The target is a DUF1831 domain-containing protein: MTKIVVQGMNGEMSVDDDKIKIKHTAPLFPGKREVTLDIHSLQAVVYKKAHILITGFLKLVPKGDNPMLYQTASLHQMGKDELAIVLRAFENTNPKDAEHFYNYVVGRLNQIKAAENNQL

We start from this antibody Fv, numbered sequentially along each chain: VH: QVQLQQSGPRLVRPSQTLSLTCAISGDSINAPKRIWSWIRQSPSRGLEWLGRTDLFKGWENDYAVSVKSRITVNPDTSRNQFTLQLNSVTPEDTALYYCARSDQIDALDIFDYWGQGTLVTVSS VL: QSALTQPASVSGSPGQSITISCTGTSSNIGGMEFVSWYQQHPDKAPKVLLYDVSPRLSGVSSRFSGSKSGNTASLTISGLQAEDQADYHCSSHNESFNDVFGGGTKLTVL

Folding the sequences together gives this model.
Amino acid sequence: MTKIVVQGMNGEMSVDDDKIKIKHTAPLFPGKREVTLDIHSLQAVVYKKAHILITGFLKLVPKGDNPMLYQTASLHQMGKDELAIVLRAFENTNPKDAEHFYNYVVGRLNQIKAAENNQL
Amino acid sequence: QVQLQQSGPRLVRPSQTLSLTCAISGDSINAPKRIWSWIRQSPSRGLEWLGRTDLFKGWENDYAVSVKSRITVNPDTSRNQFTLQLNSVTPEDTALYYCARSDQIDALDIFDYWGQGTLVTVSS
Amino acid sequence: QSALTQPASVSGSPGQSITISCTGTSSNIGGMEFVSWYQQHPDKAPKVLLYDVSPRLSGVSSRFSGSKSGNTASLTISGLQAEDQADYHCSSHNESFNDVFGGGTKLTVL
């Protein structure tokens, strides 16, 4: 029943159970503005909190990618990333929504990783 | 103090390659969160962003769709400069060409330093 | 054809206020908050005035203000002065997060 929606500067990101949807304001692919994925396909989420003069973002990191590379990502790199949304502190976004999304997805990822380790 | 100094020819014949250089002083081309762009200006189209290069997972480029098939932007870390190559030019490429830096340090997405401009005429 | 539409020219008398519009689409202005405004005097490179729709860069007069409604961003210059006579450019990002500019507006101070 819990759906968390995060409004960003270039789109929105939402999670409902284990389904994540990303909808950008304009298509990043020909004719496609929405991406749906399952939390099981991810290894991490990178969250940079926005401040008044510092752009934040939420970036979903699929298995096989390297989350440490996004520590130095530029605004342009995150703005064109189909699995990311860009955040601003004063853009009518609720910063608690981004924090709730992050905490929920990270919590689920930790549960998934624990279950996978126990099956060995 | 950051300065961008442009050089290159002012007259290019149709079908040839336009080549311009932007030398950087007071900053490093491979500094993190720096974006190095070429922008041109003409009376008919105003300012037009052409492309950029930056260092992320390696040197990466983005180009405007209108020129993507003809443009190359190359960093040169040994000389602290970057270049524009625009192939197969036509008179429609006649413009004042600028190099510019984007300031990404505090998440500002602006062109904060510009070269002096190079007026390039494409004509026979 | 510029991605963003600006009036070709505007004019005003000293002391008056004028507004320059910049119209795009939901993919570059309406759904984003990255509108910047540049001032360009003859034979000089553009200089940034405003970023992120409304904040002013340090040292820019409070006579310059910015706003956005729907797909249209606006630059307002109050208390016009002779040195305000220049070209003004808006910019934003497109759907690939590449920079796009307006066609430019020539401001004449009468």

None of these binders has been made or assayed; their structures and binding effects are all predictions.

Our first mutant combines heavy-chain Ala107Phe with light-chain Pro55Lys, and it is a far better predicted binder. The starting antibody cannot be placed reliably on the target. Now Phe107, in CDR-H3, nestles among target Thr55, Phe57, Ala73, Ser74, Leu75 and Met78, and its backbone hydrogen-bonds to that of Leu75. The ring plausibly fills a largely nonpolar site that alanine cannot. Lys55, in CDR-L2, hydrogen-bonds to the backbone of target Leu53. We cannot divide the credit, and both mutations enter our running best, the incumbent.

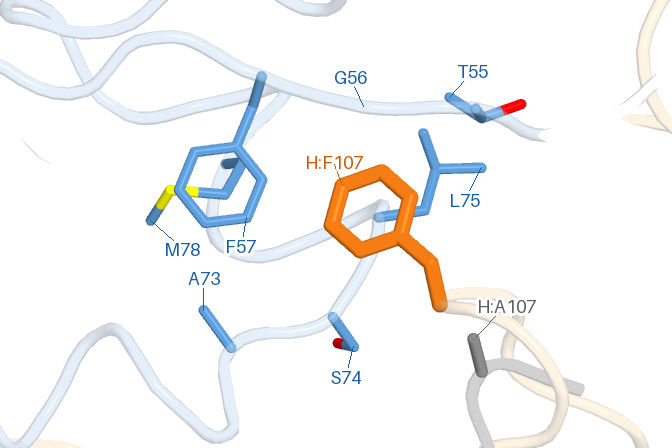
Heavy-chain Ala107Phe is shown near target Phe57, Leu75 and Met78, with the old binder overlaid on the new pose, the old side chain gray, the new one orange and target residues blue. These views use one predicted model apiece and draw its polar contacts as dashes; the text counts only contacts that most of the models share.

Next come light-chain Glu33Gly and Phe97Trp, which together underperform in silico. In CDR-L1, glycine gives up a salt bridge to target Arg88. In CDR-L3, tryptophan keeps target Leu75 but trades Asn10, Leu28 and Gly79 for His76. Hydrogen bonds from CDR-H3 to target Thr72, Ser74 and Leu75 also disappear, so the cost may be spread across the interface.

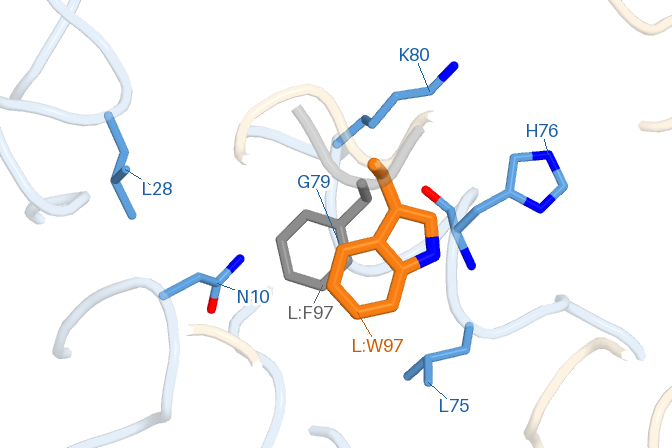
Light-chain Phe97Trp is drawn with target Asn10, Leu28, Leu75 and His76.

With light-chain Lys55Tyr alone, we expect a much weaker binder. Tyrosine rests against target Leu53 without making lysine's hydrogen bond to its backbone. The pose shifts, and heavy-chain Phe107 loses target Phe57 and Ala73. A flexible side chain ending in an amine apparently suits this site better than a rigid ring, so lysine stays.

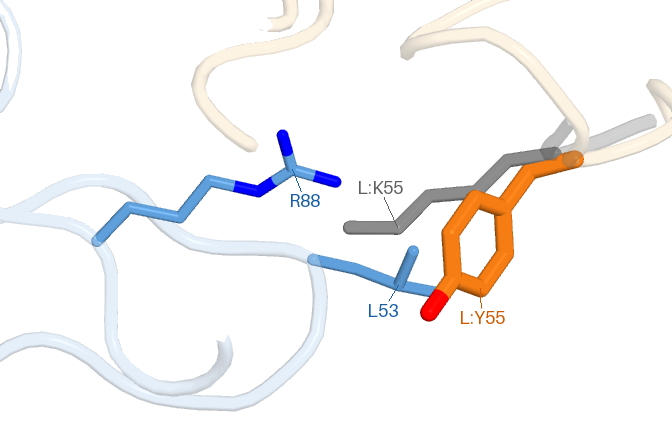
Light-chain Lys55Tyr appears with target Leu53 and Arg88, the old binder overlaid on the new pose.

Light-chain Ile29His with Glu33Ile comes out about level with the incumbent by the score. Within CDR-L1, His29 reaches target Thr25, where isoleucine had no lasting partner, while Ile33 exchanges the salt bridge to target Arg88 for contact with Met9. Perhaps the new packing compensates, or that bridge matters little. We keep neither mutation.

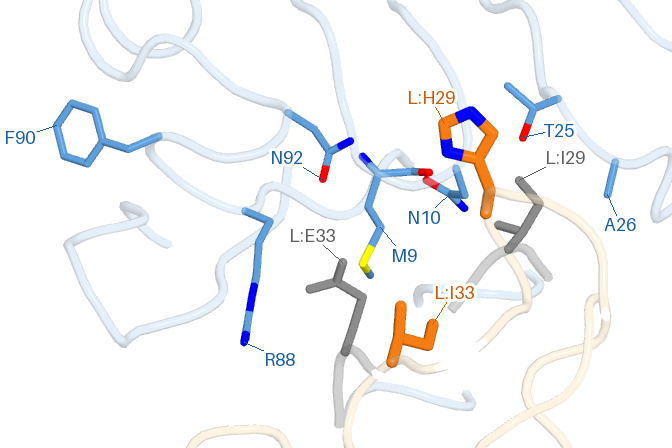
Light-chain Ile29His and Glu33Ile are shown with target Met9, Thr25 and Arg88.

What about light-chain Phe97Trp by itself? Predicted binding is essentially unchanged. The larger ring leaves target Leu28, adds Met9, His76, Lys80 and Val86, and hydrogen-bonds to the Gly79 backbone. Meanwhile, heavy-chain Gln104 gains a hydrogen bond to target Ala73, but heavy-chain Phe107 loses its bond to Leu75. Gains and losses seem to cancel, and the incumbent stands.

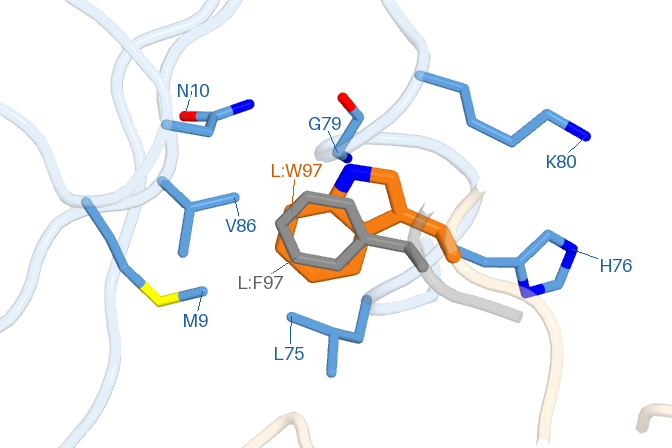
Light-chain Phe97Trp is seen among target Met9, His76, Gly79 and Val86.

Now we pair light-chain Phe97Trp with heavy-chain Asp103Leu, and the mutant outperforms the incumbent in silico. Tryptophan again bonds to the backbone of target Gly79, this time with the bond between heavy-chain Phe107 and target Leu75 intact. Since tryptophan alone is neutral, Leu103 appears to make the difference, at least in its company. Yet neither aspartate nor leucine at this CDR-H3 position touches the target consistently, so direct contacts do not explain the gain. Both mutations carry forward.

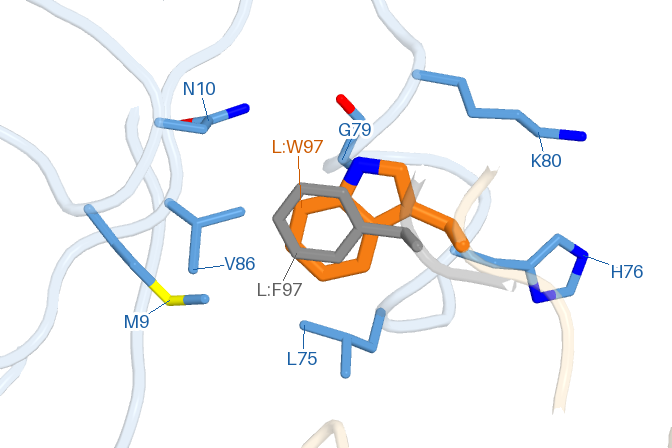
Light-chain Phe97Trp is pictured with target Asn10, Leu75, Gly79 and Lys80.

Heavy-chain Arg52Gln with Asp109Ile is far inferior by the score. In the incumbent, Arg52 of CDR-H2 lies against target His76, close to the like charge of Lys80, while Asp109 of CDR-H3 only grazes target Ser74, Leu75 and His76. Removing a repulsion sounds helpful, but this mutant has no dependable binding geometry, and we cannot tell which mutation is responsible.

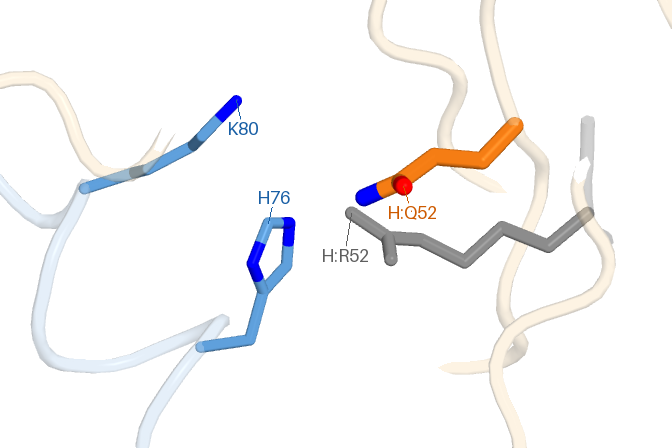
Heavy-chain Arg52Gln is drawn beside target His76 and Lys80.

Combining heavy-chain Asp54Ala and Asp106Tyr gives a much poorer predicted binder. Asp54 in CDR-H2 ordinarily hydrogen-bonds to target His76 and Gln77, and Asp106 in CDR-H3 forms a salt bridge with target Lys48. With both carboxylates gone, the antibody's placement becomes uncertain, suggesting that at least one of them anchors it.

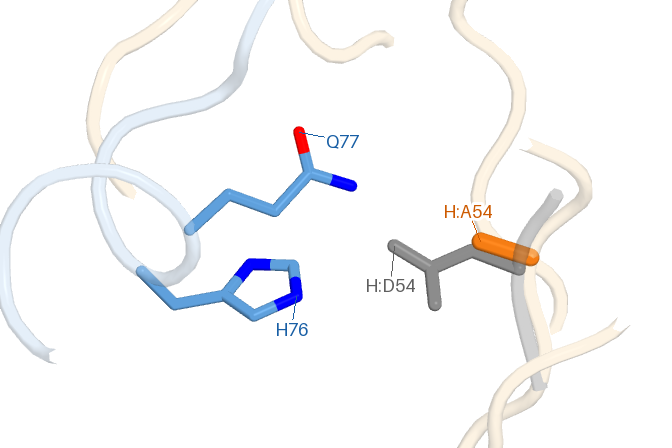
Heavy-chain Asp54Ala appears with target His76 and Gln77, the mutant overlaid on the incumbent's pose.

The mutant carrying heavy-chain Arg52Gly and Leu108Asp underperforms badly in silico. Glycine removes the side chain that meets target His76, and aspartate puts a charge where CDR-H3 touches the nonpolar target Leu75. Either could be costly, but we have no trustworthy model of the complex to distinguish them.

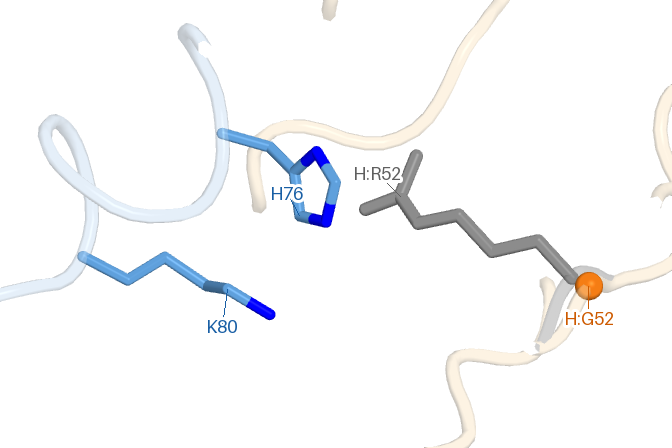
Heavy-chain Arg52Gly is shown with target His76 and Lys80, the mutant superimposed on the incumbent's pose.

Heavy-chain Phe56Val plus Phe107Met is greatly inferior by the score. Phe56, in CDR-H2, spans target Leu69, Tyr70, Ala73 and Gln77; valine reaches only Gln77. Methionine keeps the backbone bond to target Leu75 and picks up Gly56, but no longer packs against Lys48, Ala73 or Leu75. The broad face of one or both rings probably matters.

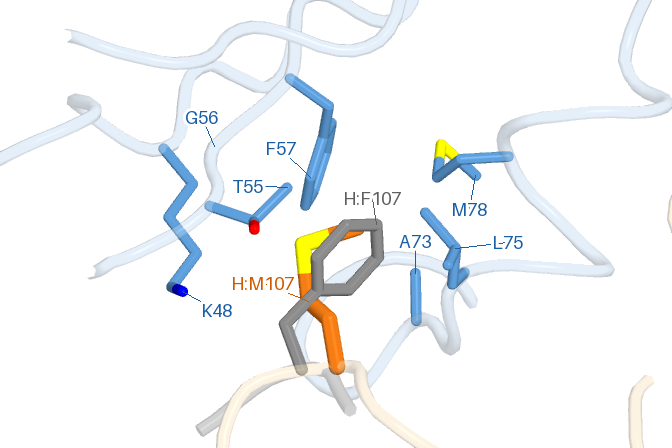
Heavy-chain Phe107Met is pictured among target Thr55, Phe57, Leu75 and Met78.

Turning to heavy-chain Phe107Tyr with Leu108Arg, we get a far poorer predicted binder. Tyrosine hydrogen-bonds to target Lys48 but abandons phenylalanine's other partners, and the salt bridge from heavy-chain Asp106 to that lysine breaks. Arginine leaves target Leu75 and merely brushes Ile54. This nonpolar patch may tolerate the hydroxyl or the charge poorly.

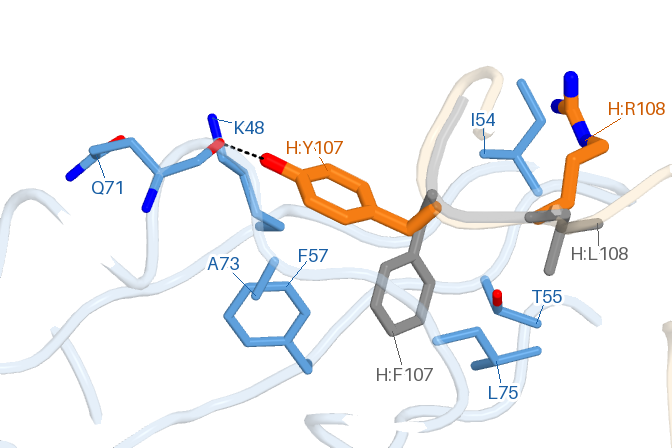
Heavy-chain Phe107Tyr and Leu108Arg are drawn with target Lys48, Ile54 and Leu75.

Light-chain His93Leu, on its own, is superior by the score. Histidine at this CDR-L3 position hardly reaches target Leu75, whereas leucine settles against it, probably a better match for that aliphatic side chain. Nearby, light-chain Glu95 gains contact with target Pro27. The mutation joins the incumbent.

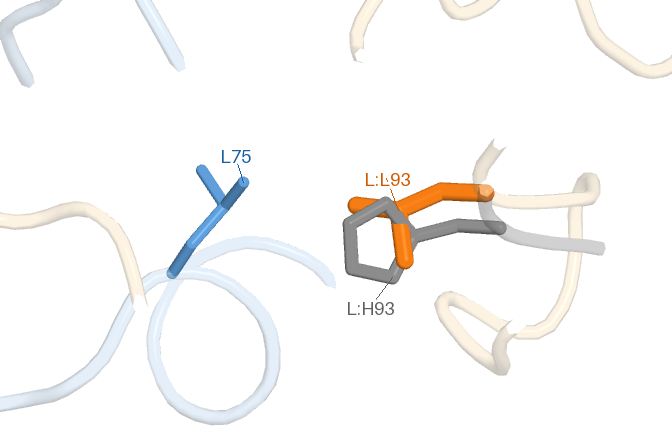
Light-chain His93Leu is seen beside target Leu75.

Take heavy-chain Lys57Asn together with light-chain Phe34Asp: this is expected to be a far weaker binder. Lys57, in CDR-H2, forms a salt bridge with target Asp65, lies along Leu69 and hydrogen-bonds to Tyr70. Phe34, in CDR-L1, contacts target Met9, Thr55, Leu75 and Arg88. Asparagine lacks lysine's reach and charge, and aspartate lacks the ring's nonpolar surface, which may be why no convincing pose emerges.

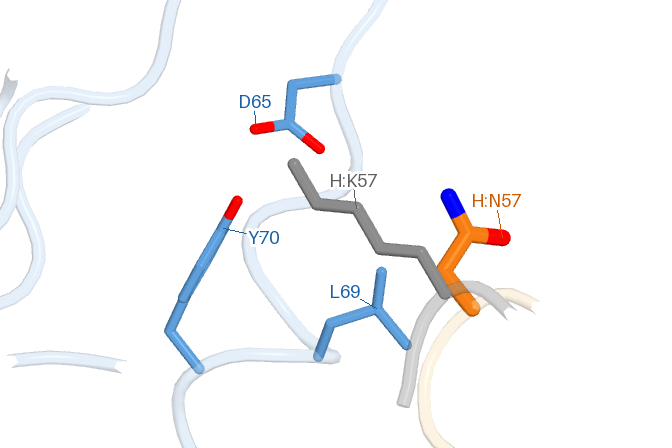
Heavy-chain Lys57Asn appears with target Asp65, Leu69 and Tyr70, the mutant overlaid on the incumbent's pose.

With heavy-chain Phe56Leu and light-chain Asp52Lys, the mutant underperforms by a wide margin in silico. Leucine, like valine before it, retains only target Gln77. In CDR-L2, reversing the charge removes a salt bridge to target Arg88, and lysine just skims Leu53 and Ile54. Heavy-chain Asp54 also loses its hydrogen bond to target His76. Either mutation could account for the drop.

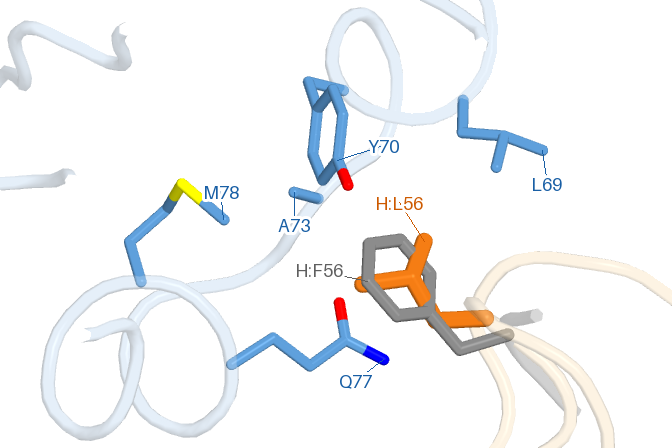
Heavy-chain Phe56Leu is shown with target Leu69, Tyr70, Ala73 and Gln77.

The best of the series, a far better predicted binder than the start, carries heavy-chain Asp103Leu and Ala107Phe with light-chain Pro55Lys, His93Leu and Phe97Trp: VH: QVQLQQSGPRLVRPSQTLSLTCAISGDSINAPKRIWSWIRQSPSRGLEWLGRTDLFKGWENDYAVSVKSRITVNPDTSRNQFTLQLNSVTPEDTALYYCARSLQIDFLDIFDYWGQGTLVTVSS VL: QSALTQPASVSGSPGQSITISCTGTSSNIGGMEFVSWYQQHPDKAPKVLLYDVSKRLSGVSSRFSGSKSGNTASLTISGLQAEDQADYHCSSLNESWNDVFGGGTKLTVL

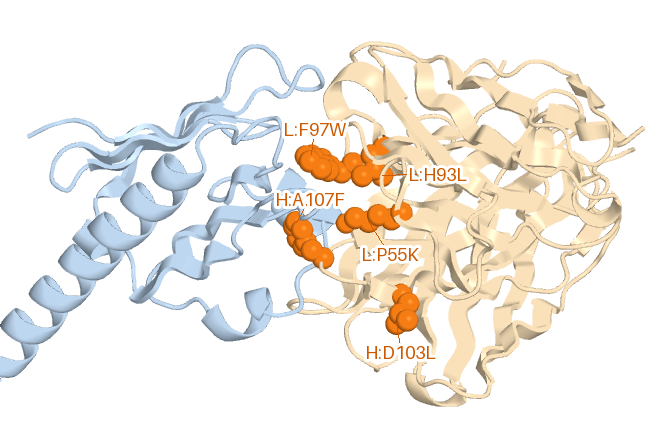
The whole final complex is shown with the target pale blue, the binder pale orange and side chains that differ from the start as orange spheres.

So what does this target want? The predictions favor nonpolar side chains around its Leu75: phenylalanine at heavy-chain 107 and light-chain 34, leucine at light-chain 93, and an aromatic ring at light-chain 97, best as tryptophan accompanied by heavy-chain Leu103. They also favor heavy-chain Phe56 across target Leu69 and Tyr70.

Around that core, they favor matched polar partners. Heavy-chain Asp54 meets target His76 and Gln77, heavy-chain Lys57 meets Asp65, and heavy-chain Asp106 meets Lys48. Light-chain Asp52 pairs with target Arg88, and light-chain Lys55 with the Leu53 backbone.

Though much of the evidence comes from paired mutations, the predictions argue against replacing the phenylalanines at heavy-chain 56 and 107, putting new charges beside target Leu75, removing heavy-chain Arg52, or breaking up those polar partnerships.